A methionine exposed on a helix, its greasy side chain surrounded by charged and polar neighbors, marked the site where a nanobody was modelled against the citrate lyase acyl carrier protein of Treponema. Every structure and outcome described here reflects how a predictive model saw the interface, and none was measured in a laboratory.

Target sequence: MEILHAATAGTLESSDVQITVLPSGELDVTIESDVIHQYGNHIRQLIMDALQRMGVQRGEIRVIDKGALDCTLEARLETVLHRAADKLVPEKWGK

Starting nanobody: EVQLVESGGGVVQPGGSLRLSCVASRITIRNIIMAWYRQTPGNQRDWLATILGSGGTSYADSVKGRFTVSRDNAKNTVYLQMNSLRPEDTALYYCRDLYFNYWGQGTLVTVSS

With each chain numbered sequentially, that methionine was Met48. From the binder's CDR3, Leu98 lay against the target's Met48 and Leu27, while Tyr99 stretched along the helix and hydrogen-bonded to its Arg44, Asp49 and Gln52. CDR1 and CDR2 made backbone hydrogen bonds to the same Gln52. CDR2 also met the target loop bearing Gln57 and Arg58, and the framework covered the target's Gly25 and Glu26. This nanobody was the first working design.

The first mutant combined L98F and N101L, and its predicted binding was greatly reduced. Besides its nonpolar contacts, binder Leu98 had made a backbone hydrogen bond to target Arg44, which binder Asn101 only grazed. The mutant could not be placed reliably, and either substitution might have been responsible.

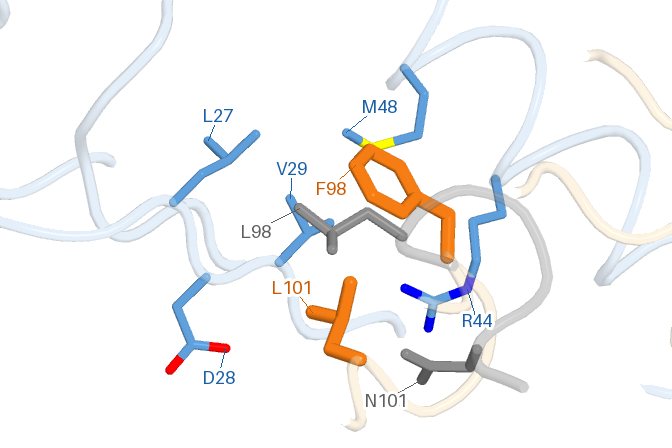
L98F and N101L are shown near target Leu27, Arg44 and Met48, with old side chains gray, new ones orange and target residues blue. Here and below, any dashes link polar atoms that lie close in one sampled model; the text counts only contacts that most of the models share.

L98F alone was also computed to be strongly unfavorable, again leaving no dependable pose. The space beside target Leu27 and Met48 probably suited a branched aliphatic side chain better than a larger, rigid ring.

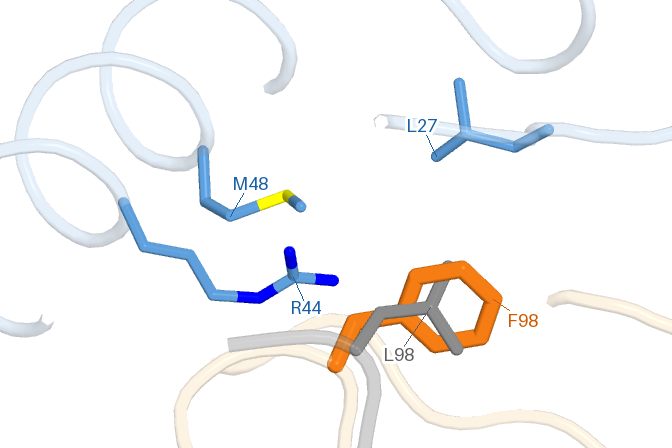
L98F is shown with target Leu27, Arg44 and Met48.

Pairing Y59D with Y99S sharply reduced predicted binding, and no convincing complex emerged. Serine was too short to reproduce the contacts of binder Tyr99 along the helix. Binder Tyr59 had bonded to target Arg58 through its backbone, and its share of the loss could not be separated.

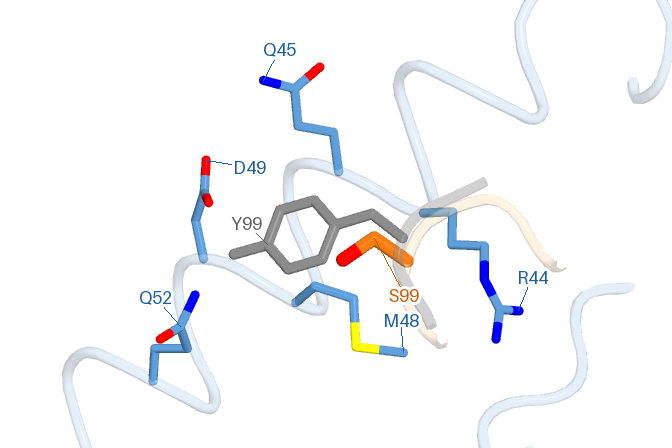
Y99S is overlaid on the earlier pose beside target Gln45, Met48, Asp49 and Gln52.

The mutant carrying I32V and F100W was computed to be unfavorable. Tryptophan rested on target Asn41 as phenylalanine had, but valine lost a faint contact with target Gln52. That glutamine also lost its packing against binder Ile33 and its hydrogen bonds to the backbones of binder Asn31 and Gly53, a plausible source of the decline.

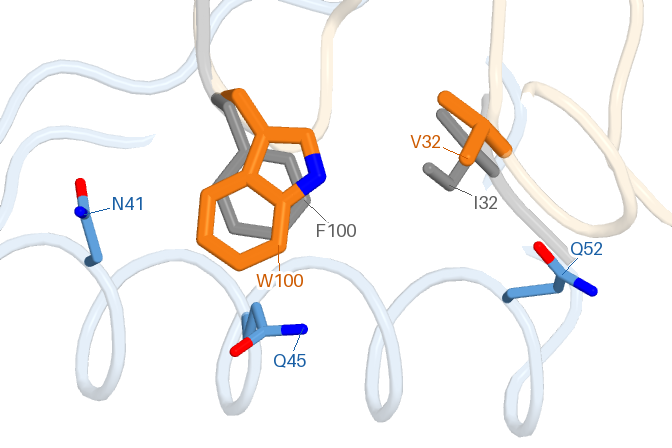
I32V and F100W appear with target Asn41, Gln45 and Gln52.

With F100Y, predicted binding was essentially unchanged. The ring left target Asn41 and only skimmed Arg44 and Gln45. New packing elsewhere, on target Glu26 and Arg44, may have offset losses at Gln52 and Arg58. The working design kept Phe100.

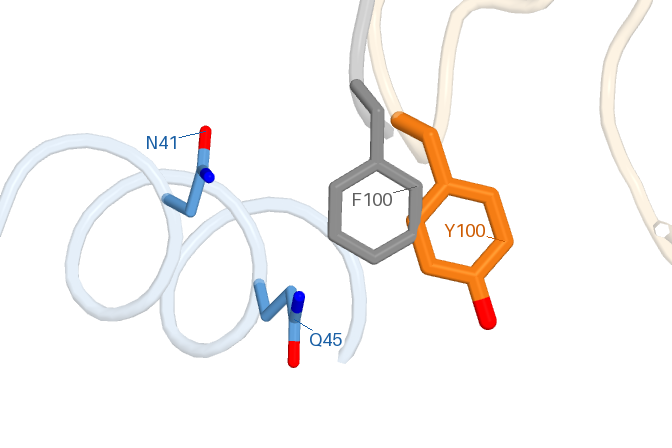
F100Y appears with target Asn41 and Gln45.

The charge reversal R96D was computed to be highly unfavorable. Binder Arg96 had formed a salt bridge with target Asp28 while lying near the like-charged target Arg44. The mutant had no reliable pose, perhaps because its new carboxylate was repelled by the target's Asp28 and Glu26.

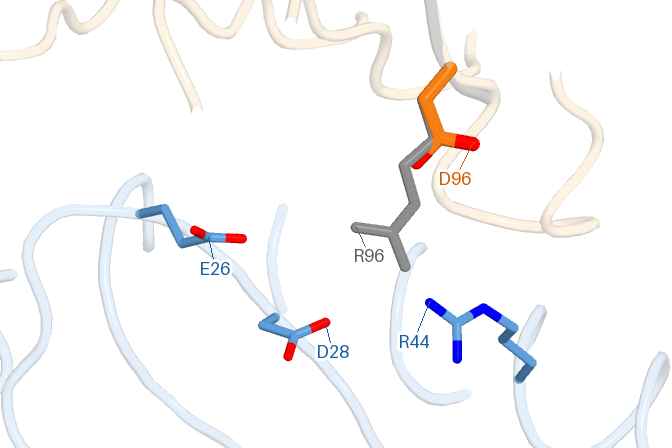
R96D is overlaid on the earlier pose beside target Glu26, Asp28 and Arg44.

I33M together with Y99R greatly reduced predicted binding and left the docking uncertain. Binder Ile33 had leaned on target Leu27 and Gln52. Although arginine at position 99 could in principle pair with target Asp49, it removed an aromatic face and brought positive charge toward target Arg44.

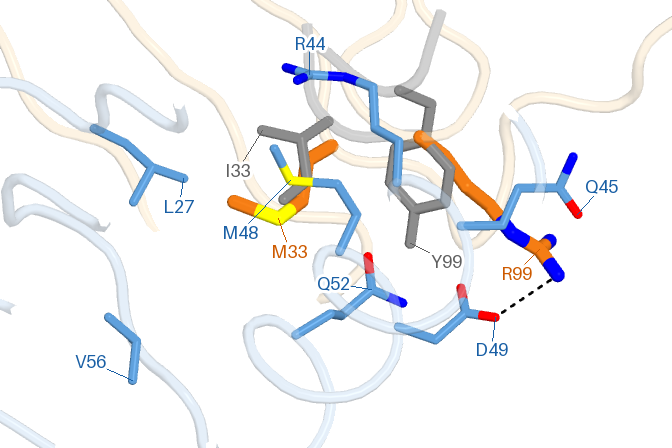
I33M and Y99R are shown with target Leu27, Arg44, Met48, Asp49 and Gln52.

R96N with Y99K was likewise computed to be very unfavorable, with no trustworthy complex. Asparagine could not form the salt bridge to target Asp28, and flexible lysine was probably a poor replacement for a ring lying across target Gln45 and Met48.

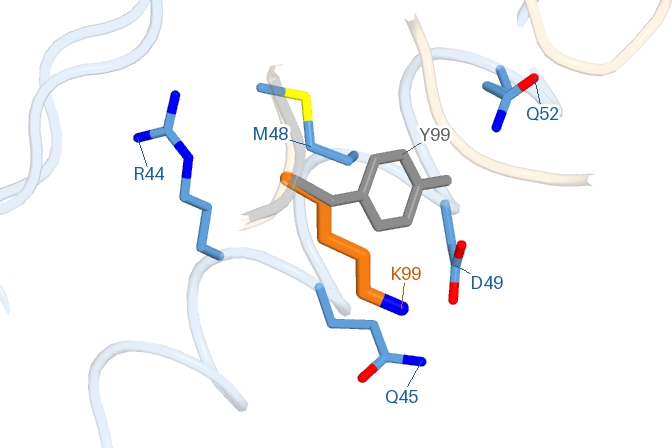
Y99K is overlaid on the earlier pose beside target Gln45, Met48 and Asp49.

The substitution N101Q improved predicted binding. Asparagine had scarcely reached target Arg44, whereas glutamine, one methylene longer and still neutral, packed against it. Two like-charge approaches disappeared, binder Lys64 to target Arg58 and binder Arg96 to target Arg44. The salt bridge to target Asp28 went too, suggesting that it was dispensable. This mutant became the working design.

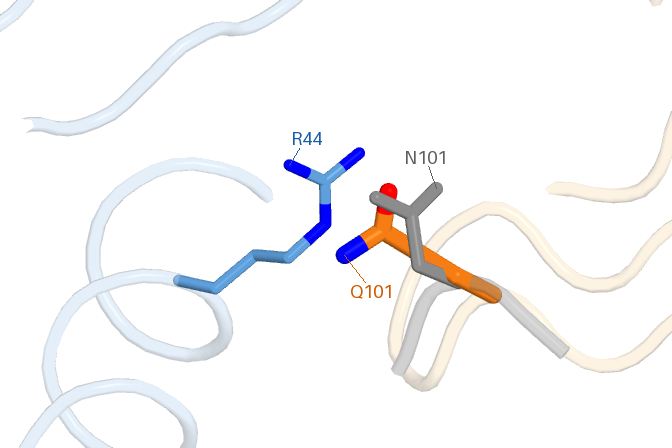
N101Q is shown beside target Arg44.

When I33E and Y99Q were introduced, predicted binding was greatly reduced, and no pose could be trusted. A charge replaced the binder's hydrophobic contact with target Gln52. Glutamine at position 99 could still form hydrogen bonds, but presumably lacked the breadth to cover the helix.

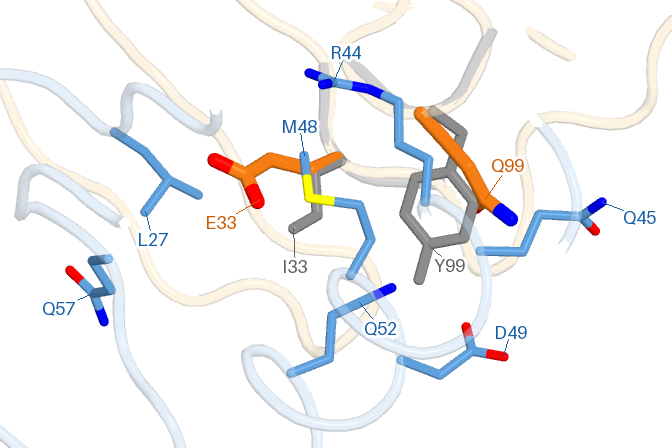
I33E and Y99Q are overlaid on the earlier pose near target Leu27, Met48, Asp49 and Gln52.

The combination of G56S and Q101D was computed to be strongly unfavorable. Binder Gly56 had only brushed target Gln57, while binder Gln101 had supplied packing on target Arg44. Aspartate might seem a natural partner for arginine, yet the mutant yielded no credible complex in which to examine that pairing.

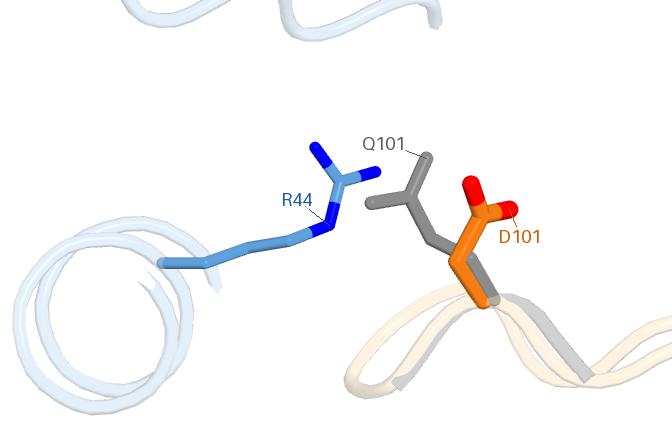
Q101D is overlaid on the earlier pose beside target Arg44.

Combining Q101D with F100Y also reduced predicted binding severely. Here binder Asp101 lay against target Arg44, though without a salt bridge. The ring at position 100 loosened its contact with target Gln45, binder Arg96 again approached target Arg44, and binder Tyr59 lost its bond to target Arg58. Because F100Y had been neutral earlier, suspicion fell on the aspartate, although it was never tested alone.

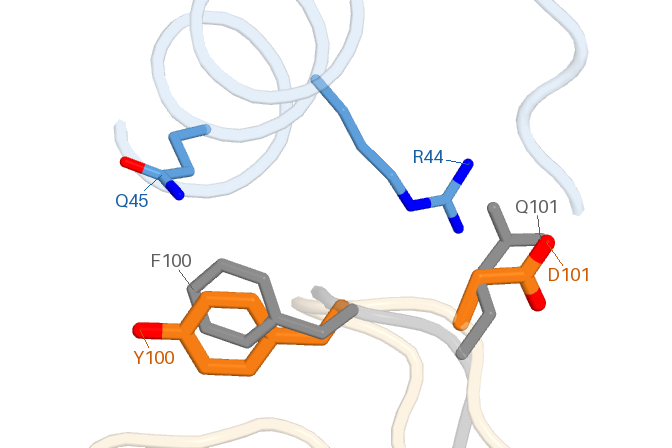
F100Y and Q101D appear with target Arg44 and Gln45.

I32N with S58T was computed to be favorable. Binder Ser58 had made only glancing contacts, whereas threonine, with its extra methyl group, settled against target Gln57. Binder Asn32 touched target Gln52 as lightly as isoleucine had, and the bond from binder Tyr59 to target Arg58 was lost. The new packing offered a possible explanation, but neither substitution was isolated. Both entered the working design.

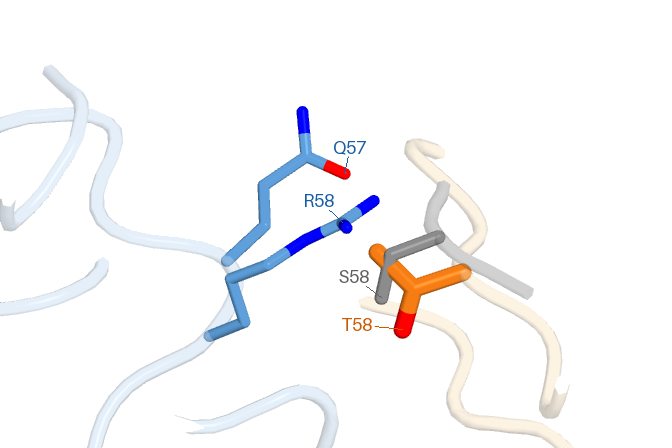
S58T is shown with target Gln57 and Arg58.

For T58D with Q101N, predicted binding was greatly reduced and the binder's placement became doubtful. The pair replaced the side chains that had gained packing on target Gln57 and Arg44, so it probably weakened two parts of the interface at once.

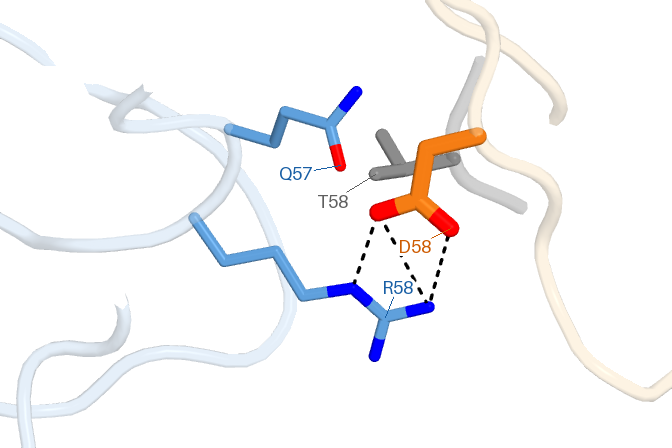
T58D is shown with target Gln57 and Arg58.

The adjacent substitutions G53Y and S54N were computed to be very unfavorable, giving no reliable structure for the complex. Binder Gly53 had bonded through its backbone to target Gln52, which binder Ser54 hardly touched. Glycine permits tight turns, and a bulky replacement may have distorted this one.

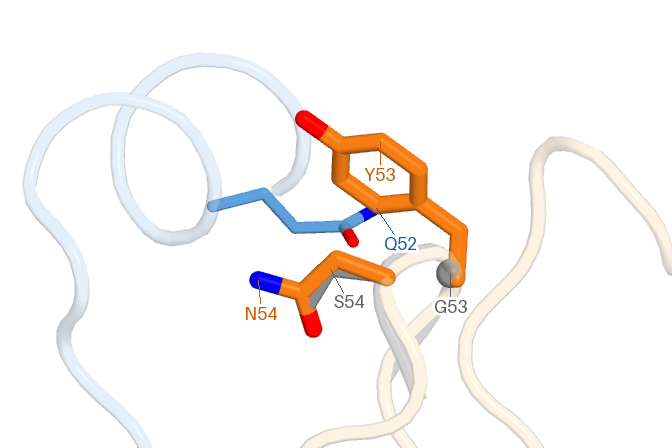
G53Y and S54N are overlaid on the earlier pose beside target Gln52.

With L52M and G56S, predicted binding was improved, and both joined the working design. Methionine rested on target Gln57 as leucine had, and serine remained at the fringe of the same residue, so the contacts did not explain the gain. Serine's acceptance here did add to the suspicion that aspartate had been the trouble in the G56S and Q101D pair.

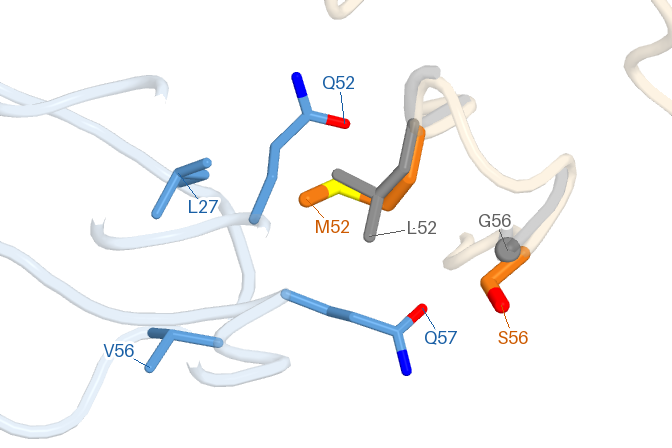
L52M and G56S appear with target Leu27, Gln52, Val56 and Gln57.

S54H with Y99F was computed to be strongly unfavorable. Histidine, like serine, only grazed target Gln52. Phenylalanine still covered target Gln45 and Met48 and made a backbone bond to Arg44, but the hydrogen bonds to Asp49 and Gln52 were gone. This pointed to the missing tyrosine hydroxyl, and a restored salt bridge between binder Arg96 and target Asp28 did not rescue the mutant.

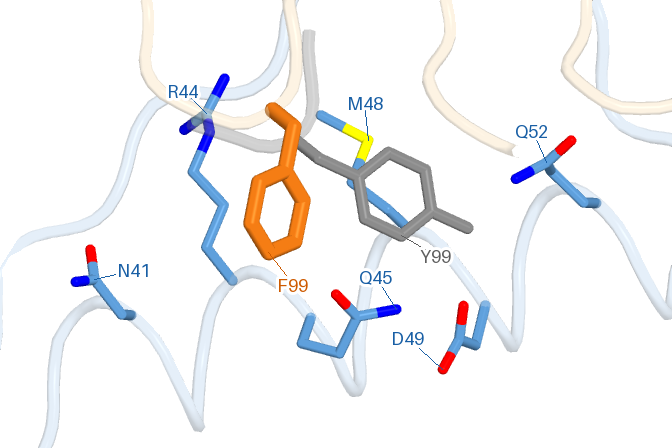
Y99F is shown with target Arg44, Gln45, Met48, Asp49 and Gln52.

On its own, I33H greatly reduced predicted binding. Histidine kept isoleucine's contact with target Gln52, packed against Met48 and hydrogen-bonded to its backbone, and CDR2 gained contacts as well. However, binder Asn31 and Tyr99 lost their bonds to target Gln52, and binder Leu98 left target Leu27. The new contacts apparently displaced more valuable ones.

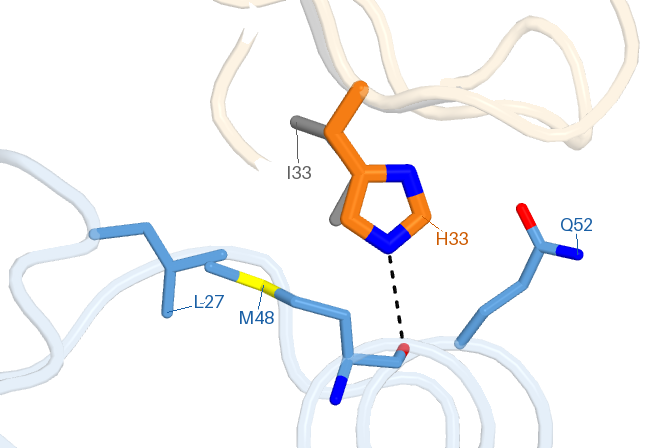
I33H is shown with target Leu27, Met48 and Gln52.

The mutant bearing S56N and Y99F was computed to be highly unfavorable. Asparagine sat more closely on target Gln57 than serine had, and phenylalanine lay across target Gln45, Met48 and Gln52. Once more the hydrogen bonds from position 99 to target Asp49 and Gln52 were absent, supporting the inference that packing could not replace the hydroxyl.

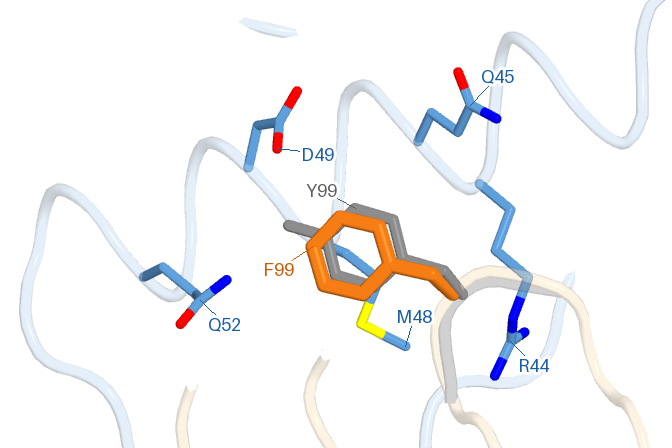
Y99F appears with target Gln45, Met48, Asp49 and Gln52.

The best design overall carried I32N, L52M, G56S, S58T and N101Q. Its predicted binding was greatly improved over the start, and its interface was modelled with confidence.

Final nanobody: EVQLVESGGGVVQPGGSLRLSCVASRITIRNNIMAWYRQTPGNQRDWLATIMGSGSTTYADSVKGRFTVSRDNAKNTVYLQMNSLRPEDTALYYCRDLYFQYWGQGTLVTVSS

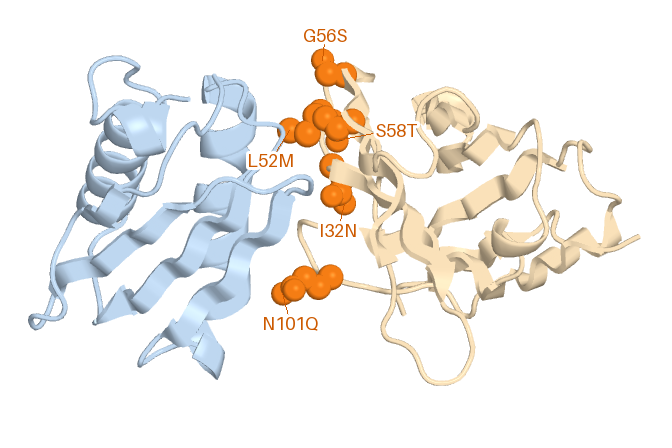
The final complex is shown with the target pale blue, the binder pale orange and the side chains that differ from the start as orange spheres.

Against this target, the predictions favored a binder with aliphatic Leu98 on target Leu27 and Met48, and with Tyr99 offering both a ring for the helix and a hydroxyl for its Asp49 and Gln52. They favored keeping the arrangement around that glutamine, made up of binder Ile33 and the backbones of Asn31 and Gly53. At the edges they preferred neutral side chains able to pack: binder Gln101 on target Arg44, and binder Met52 and Thr58, each accepted as part of a pair, on target Gln57. Framework Tyr37 and Trp47 held target Glu26 but were never varied. The changes to avoid, by these predictions, were phenylalanine at binder position 98, histidine at 33 and aspartate at 96, and, on the weaker evidence of double mutants, aspartate at 58 or 101, bulk at 53 and any replacement of Tyr99.